A glutamate on a β-strand of MLP-like protein 328 (MLP328), from Arabidopsis thaliana, marked the site studied here: in the starting model, a nanobody surrounded its carboxylate with serine hydroxyls. All structures were modelled, and every effect on binding is a prediction rather than a measurement.

Target sequence: MATSGTYVTEVPLKGSAEKHYKRWRSENHLFPDAIGHHIQGVTIHDGEWDSHGAIKIWNYTCDGKPEVFKERREIDDENMAVTFRGLEGHVMEQLKVYDVIFQFIQKSPDDIICKITMIWEKQNDDMPEPSNYMKFVKSLAADMDDHVLKA

Starting nanobody: AVQLQASGGGFVQPGGSLRLSCAASGFTFSDYAMGWFRQAPGKEREFVSAISYSGDSTYYADSVKGRFTISRDNSKNTVYLQMNSLRAEDTATYYCAADEWITYSTPKEYDYWGQGTQVTVSS

The predicted pose of the binder on its target:
Amino acid sequence: MATSGTYVTEVPLKGSAEKHYKRWRSENHLFPDAIGHHIQGVTIHDGEWDSHGAIKIWNYTCDGKPEVFKERREIDDENMAVTFRGLEGHVMEQLKVYDVIFQFIQKSPDDIICKITMIWEKQNDDMPEPSNYMKFVKSLAADMDDHVLKA
Amino acid sequence: AVQLQASGGGFVQPGGSLRLSCAASGFTFSDYAMGWFRQAPGKEREFVSAISYSGDSTYYADSVKGRFTISRDNSKNTVYLQMNSLRAEDTATYYCAADEWITYSTPKEYDYWGQGTQVTVSS
């Protein structure tokens, strides 16, 4: 059984890669209004909304269960990628490593993909692989799609 | 019922080439990542290559990088593995697999597996 691994998927989105990237990079305060059934709140623990190295706390519902997640983000504007590095939260009870990278890639004038990479390591061999969290982050990207064009 | 039918294996001399195909049915092919794995007698199954659902992201084991190319044709529900510069150590049964996302770094069971096609590289 694998104790660490990497998941990679792509989510097709519409519009501008720059606008989708800006939403994930800098505008997390808009998530509860846009996709409130997934994300109930985002707060700044340290830094600013748009700062590399900022620490943010997410209140979300995954598989019908409210959870809390604290992350430090890394911003890569050259590749339109933002990394959420897991610090604390319910997911960190299962995983000692949980890093999620969202990269936005323009494929044509109106078609983009969000490439999602999840790097993980279990706390121990008895913990489940984080497939539910991968399904969750895929759904966040997919459901945010309709709300980026309005911003 | 999900089916993954691998074909295109055979006997080839070292330095030769083969192209494997894997035809899929029973699921929405364009929603799935595809992978190739191989297993030589007496060895564990090992990762060879994987491709994202769109075809934009490809991954290779170090042992095949530069020699093998994975591709897909979503209109034909088929994934391919072009194998060039084949070596004796490439001799194995090659399996295609499908999953909702690419998994690599350590071996993992994919959701669906084909029955495999034999590749034998011998002078």
């Amino acid at each position: 059984m694998a104790t660490s691994g990497t998941y990679v998927t792509e989510v097709p989105l519409k519009g501008s890669a720059e606008k989708h990237y800006k939403r994930w990079r800098s505008e997390n305060h808009l998530f509860p209004d846009a996709i409130g059934h997934h994300i109930q709140g985002v707060t700044i623990h340290d830094g600013e909304w748009d700062s590399h190295g900022a620490i943010k706390i997410w209140n979300y519902t995954c598989d019908g269960k409210p959870e809390v997640f604290k992350e430090r983000r890394e911003i890569d504007d050259e590749n339109m990628a933002v990394t959420f590095r897991g610090l604390e939260g319910h997911v960190m009870e299962q995983l000692k490593v949980y890093d999620v990278i969202f990269q936005f890639i323009q494929k044509s004038p109106d078609d983009i993909i969000c490439k999602i990479t999840m790097i993980w390591e279990k706390q121990n061999d008895d913990m489940p692989e984080p497939s539910n969290y991968m399904k969750f982050v895929k759904s966040l990207a997919a459901d945010m799609d309709d709300h980026v064009l309005k911003a | 019922a999900v089916q993954l039918q691998a074909s295109g294996g055979g006997f080839v001399q070292p330095g030769g080439s083969l192209r494997l195909s894997c035809a899929a049915s029973g699921f929405t092919f364009s929603d799935y990542a595809m992978g190739w794995f191989r297993q030589a007698p007496g060895k564990e199954r090992e990762f060879v290559s994987a491709i994202s659902y769109s075809g934009d992201s490809t991954y290779y084991a170090d042992s095949v990088k530069g020699r093998f190319t994975i591709s897909r044709d979503n209109s034909k529900n088929t994934v391919y593995l072009q194998m060039n510069s084949l070596r004796a150590e490439d001799t194995a049964t090659y399996y295609c697999a499908a999953d909702e996302w690419i998994t690599y770094s350590t071996p993992k069971e994919y959701d669906y597996w084909g029955q495999g096609t034999q590749v034998t590289v011998s002078s």

Numbering runs sequentially along each chain and follows no antibody scheme. The glutamate, target E10, faced the nanobody's CDR2 loop. CDR3 ran along the same strand, pairing its backbone with target T6 and V8, and reached across to a helix and to the target's loop residue E129. All mutations were made in the nanobody, each time on the best design so far, called the current lead.

## Variant 1: Y53W+S57T

In CDR2, Y53 lay against target E10 and P12, while S57 hydrogen-bonded to E10. The pair of mutations was computed to be favorable and gave the new current lead. W53 kept the tyrosine's contacts and added a hydrogen bond to the backbone of target E10, and T57 preserved the serine's bond. The indole NH may explain the gain, although neither mutation was tested alone.

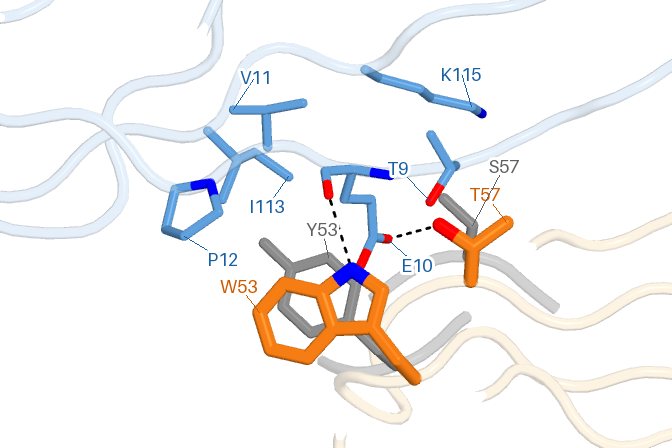
Y53W+S57T beside target E10 and P12, with old side chains gray, new ones orange and target residues blue. Each close-up shows one of several predicted models, with close polar atoms joined by dashes; a bond that most other predictions lack is treated as absent in the text.

## Variant 2: T57S+W101F

T57 bonded to target E10, and W101 in CDR3 spanned the target's strand (Y7, T9) and helix (S131, M134, K135, K138). This variant was computed to be unfavorable and was dropped. S57 kept the bond, but F101 reached only target T9, M134 and K135. The smaller ring probably covered too little of the surface between strand and helix.

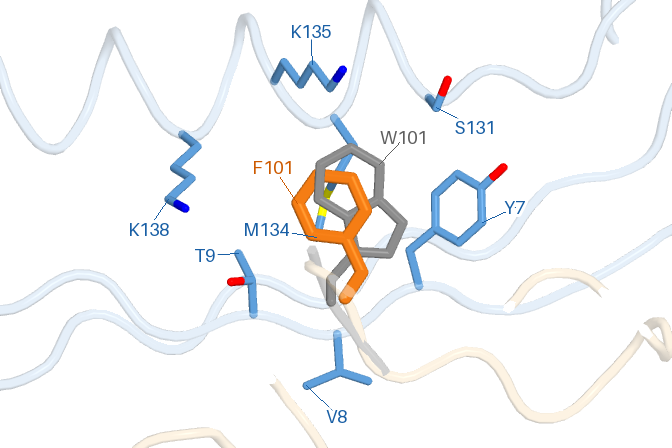
W101F among target Y7, T9, S131, M134, K135 and K138.

## Variant 3: T57S+I102V

The T57 mutation beside target E10 recurred, now with one at I102, which touched target V8 and paired with its backbone. The computed effect was neutral, so the current lead stayed. S57 and V102 retained those contacts. Valine, like isoleucine, is β-branched and suits an extended strand, which may be why losing a carbon mattered little.

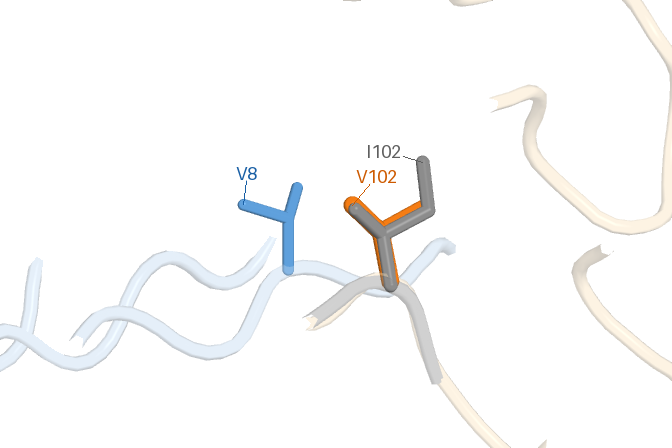
I102V next to target V8.

## Variant 4: T57S+K108R

K108 only grazed target E129, while T57 held its bond to target E10. Mutating both was computed to make no appreciable difference, and neither change was kept. S57 again bonded to E10, and R108 settled against target Y7 and E129. Extra contacts in a model do not always bring better predicted binding.

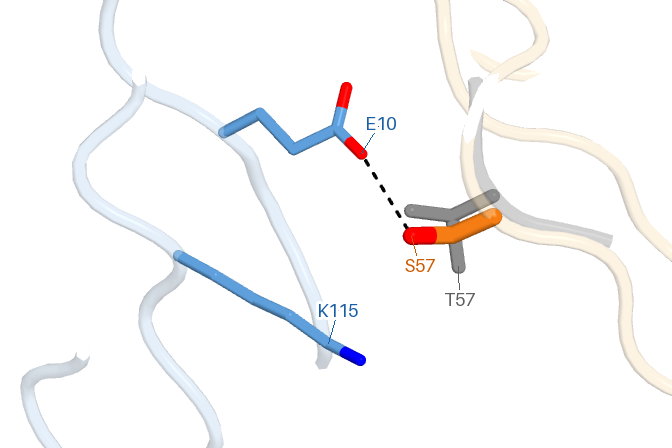
T57S with target E10 and K115.

## Variant 5: T103R+Y104L

In CDR3, T103 rested on target Y7, and Y104 lay over target T6 while pairing with its backbone. The combination was computed to be favorable, and both mutations entered the current lead. R103 stayed on target Y7, hydrogen-bonded to it and formed a salt bridge with target E129. L104 kept the tyrosine's contacts. A long cationic side chain suits an aromatic ring beside an acid, but this variant could not separate the two contributions.

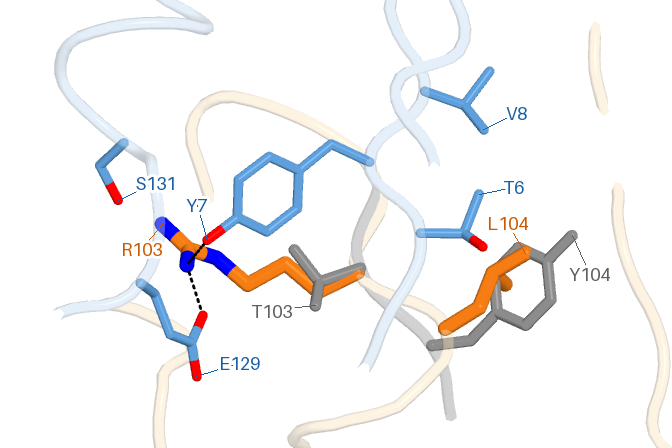
T103R+Y104L near target T6, Y7 and E129.

## Variant 6: L104Y

L104, which met target T6 through both side chain and backbone, reverted to tyrosine. This single mutation was computed to be strongly unfavorable, and leucine stayed. Y104 retained the backbone bond but no longer rested on T6. Leucine therefore mattered to the prediction, at least alongside R103, perhaps because a compact aliphatic group fits this strand better than a phenol ring.

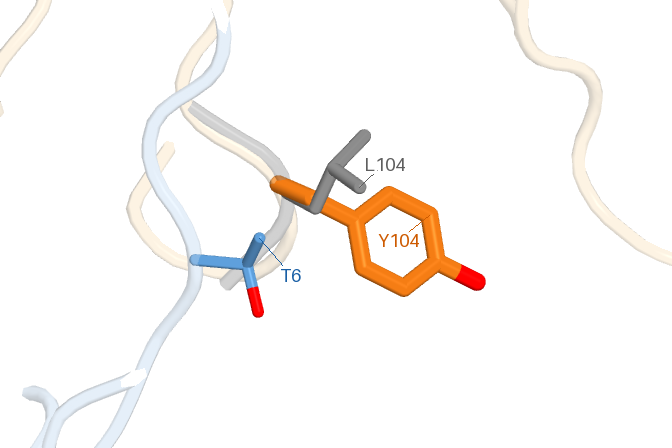
L104Y beside target T6.

## Variant 7: D31E+L104Y+T106S

D31 in CDR1 had no lasting contact with the target, L104 sat on target T6, and T106 touched and hydrogen-bonded to target E129. Computed to be strongly unfavorable, the set was discarded. E31 remained uninvolved, and S106 kept only the hydrogen bond. Variant 6 makes tyrosine the likely cause, yet here Y104 still touched target T6, so lost contact with that residue cannot fully explain its cost.

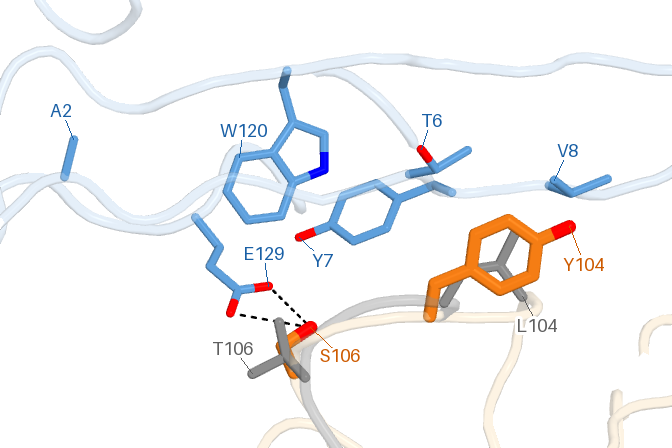
L104Y+T106S with target T6, W120 and E129.

## Variant 8: T57S+R103T+L104W

T57 bonded to target E10, R103 linked target Y7 and E129, and L104 paired with target T6. Replacing them was computed to be highly unfavorable, leaving the current lead in place. S57 kept its bond. T103 touched target Y7 and bonded to the T6 backbone, but the salt bridge was gone, and W104 lay on T6 without the backbone pairing. Either the lost charge or another bulky ring at 104 could have been responsible.

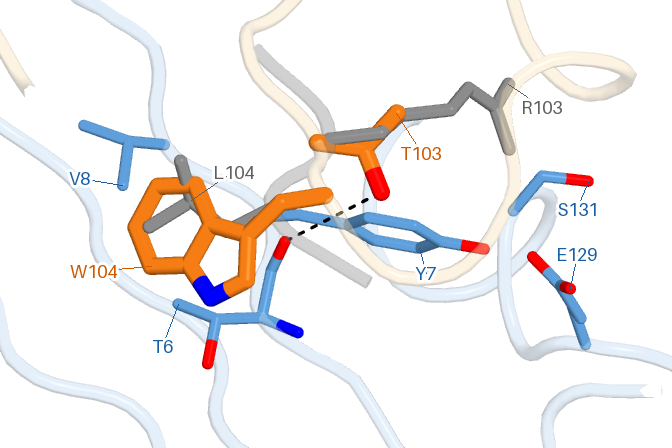
R103T+L104W near target T6, Y7 and E129.

## Variant 9: D31E+S105G+K108D

S105 hydrogen-bonded to the backbone of target S4, whereas D31 and K108 had no stable partners on the target. Together the mutations were computed to be favorable, and all three were carried forward. G105 merely brushed target A2 and S4, and neither E31 nor D108 engaged the target, so the contacts do not explain the gain. Glycine may have let the loop bend more comfortably, or the shift in charge may have helped.

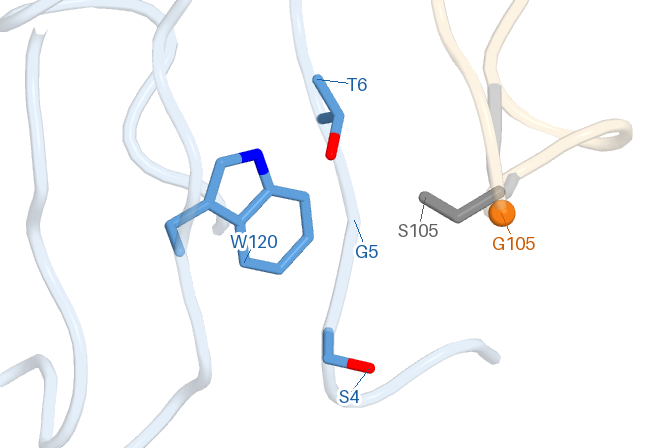
S105G by target S4, G5, T6 and W120.

## Variant 10: P107L+E109Q

The nanobody's P107 made no persistent contact, and its E109 lay against target E129, acid beside acid. The result was computed to be neutral, and the variant was set aside. L107 found no partner, while Q109 kept the contact without the like charge. Any relief of repulsion was apparently small or offset by the loss of proline.

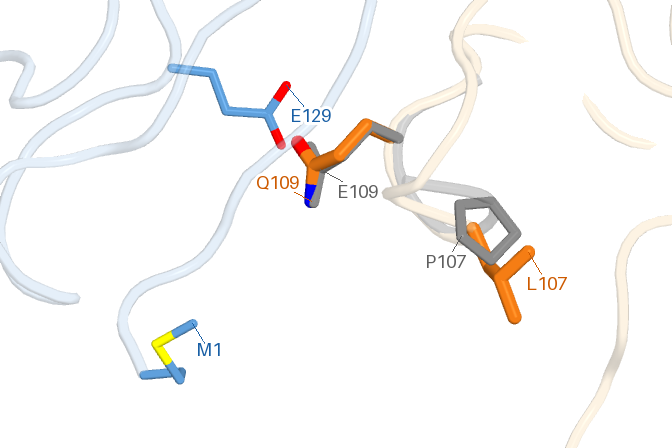
P107L+E109Q with target M1 and E129.

## Variant 11: T57E+Y59E+W101E

T57 bonded to target E10, Y59 covered target V8, and W101 lay across target Y7 and the helix. Three glutamates in their place were computed to be strongly unfavorable and were rejected. E57 formed a salt bridge with target K115 but sat close to the negative E10. E59 scarcely reached target V8. E101 touched target T9 and paired with K138, giving up the tryptophan's broad coverage, and R103 lost its bonds to target Y7 and E129. Salt bridges to flexible lysines probably could not repay the lost aromatic packing.

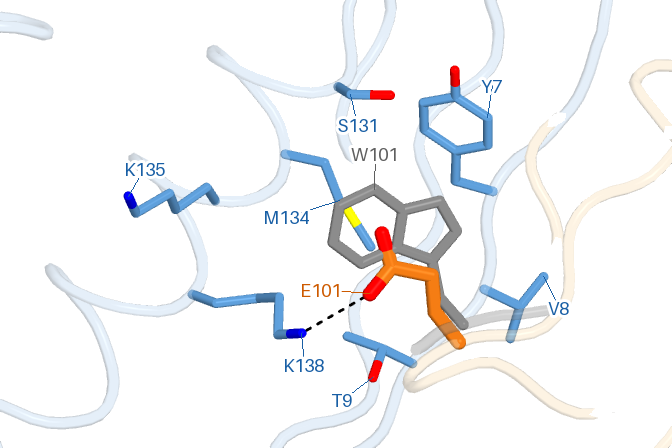
W101E among target Y7, T9, M134 and K138.

## Variant 12: T106S+E109Q

T106 now nestled against target A2, W120 and E129, with E109 also beside that glutamate. Predicted binding was essentially unchanged by the two mutations, so the current lead stood. S106 left target A2, stayed on W120 and hydrogen-bonded to E129, while Q109 again removed the like charge. The polar gains may simply have balanced the reduced packing.

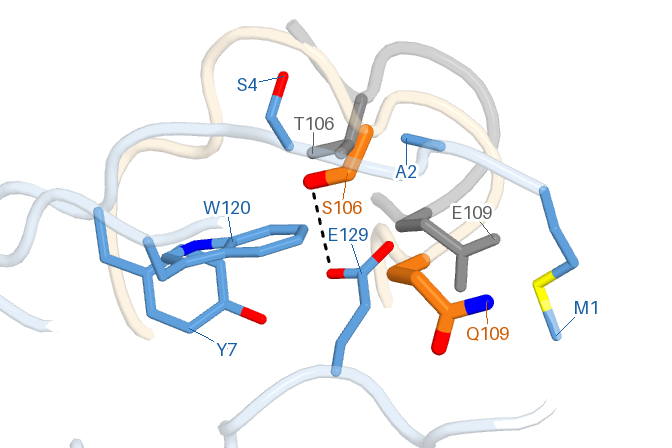
T106S+E109Q near target A2, W120 and E129.

## Variant 13: G105N+T106S

G105 lightly touched target A2 and S4, and T106 contacted target A2, W120 and E129. This pairing was computed to be slightly unfavorable and was not retained. N105 leaned on target G5, while S106 bonded to target E129 but lacked the W120 contact. Since serine was tolerated in variant 12, the added side chain at 105 may have nudged the loop out of position.

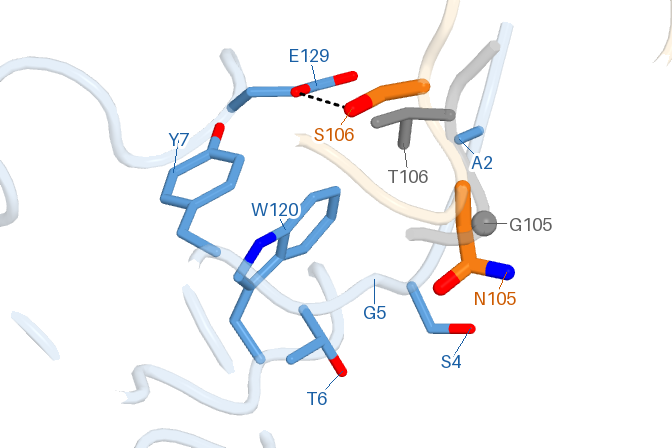
G105N+T106S with target G5, W120 and E129.

## Variant 14: S30D+T106S+P107W+E109Q

The nanobody's S30 and P107 had no regular contact with the target. T106 lay against target A2, W120 and E129, and E109 also adjoined E129. The four mutations were computed to be slightly favorable and joined the current lead. S106 and Q109 made the same contacts as in the neutral variant 12, which points toward S30D or P107W. Neither new residue steadily touched the target, however, so the small gain remained unexplained.

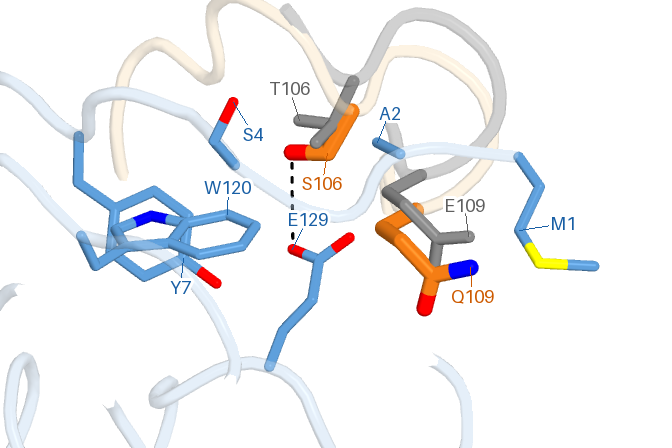
T106S+E109Q beside target Y7, W120 and E129.

## Variant 15: S106F

S106 sat against target W120 and hydrogen-bonded to target E129. Phenylalanine there was computed to be unfavorable, so serine remained. F106 lost both contacts and lay instead on target M1 and A2. R103 also lost its hydrogen bond to target Y7, and Q109 came away from target E129. The ring, which has no hydroxyl to offer, was probably too large for this corner.

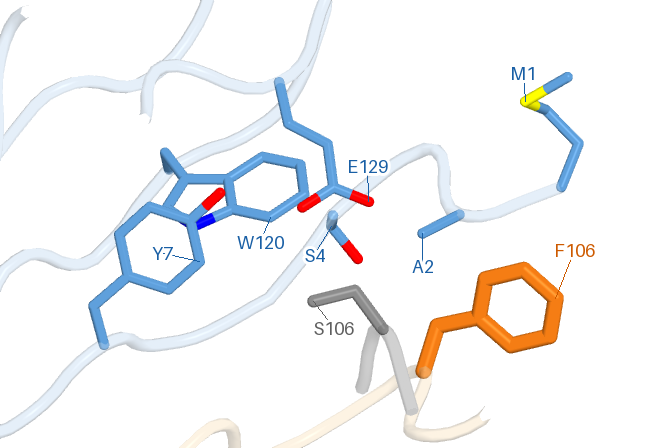
S106F with target M1, A2, W120 and E129.

## Variant 16: I102F+L104K+Q109N

I102 and L104 lay on target V8 and T6, respectively, and paired with their backbones, while Q109 touched target E129. The triple mutation was computed to be highly unfavorable and was not adopted. F102 and K104 kept the same partners, and N109 hydrogen-bonded to target E129, so the contacts reveal no clear cause. Bulk at 102 or charge at 104 may have suited the paired strands poorly.

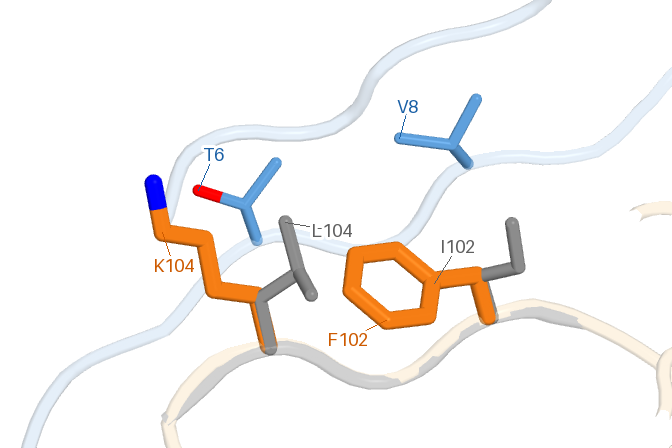
I102F+L104K along target T6 and V8.

## The resulting design and the target's preferences

The best design was variant 14, computed to be far more favorable than the start. It carried S30D+D31E+Y53W+S57T+T103R+Y104L+S105G+T106S+P107W+K108D+E109Q.

Final nanobody: AVQLQASGGGFVQPGGSLRLSCAASGFTFDEYAMGWFRQAPGKEREFVSAISWSGDTTYYADSVKGRFTISRDNSKNTVYLQMNSLRAEDTATYYCAADEWIRLGSWDQYDYWGQGTQVTVSS

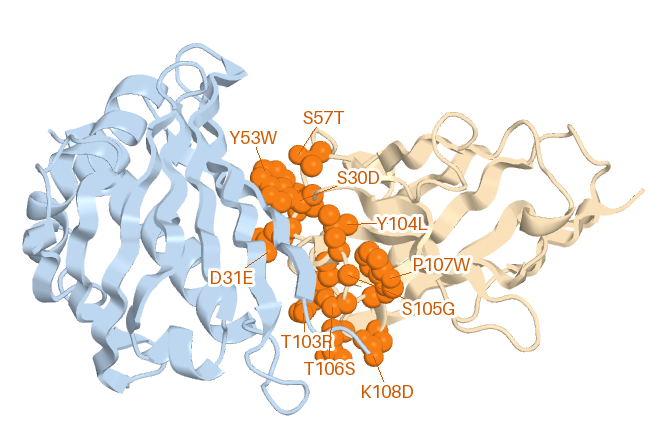
The whole final complex, with the target pale blue, the nanobody pale orange and side chains that differ from the start as orange spheres.

The predictions favored a CDR3 whose backbone paired with target T6 and V8 and carried aliphatic side chains there: isoleucine or valine at 102 and, most clearly, leucine at 104. Alongside, they favored tryptophan at 101 to span strand and helix, and arginine at 103 to join target Y7 and E129, although neither was tested alone. Position 106 did best with a small hydroxyl residue near target W120 and E129, and the evidence for glycine at 105 was weaker.

In CDR2, the favored arrangement placed hydroxyls at 52, 54 and 57 around target E10, tryptophan at 53 over target P12, aspartate at 56 beside target K107 and tyrosine at 59 on target V8.

The predictions argued against aromatic rings at 104 and 106. From combined mutations, they also cautioned against shrinking W101, putting bulk at 102 together with charge at 104, and trading aromatic packing for glutamates, even where these could reach the target's lysines.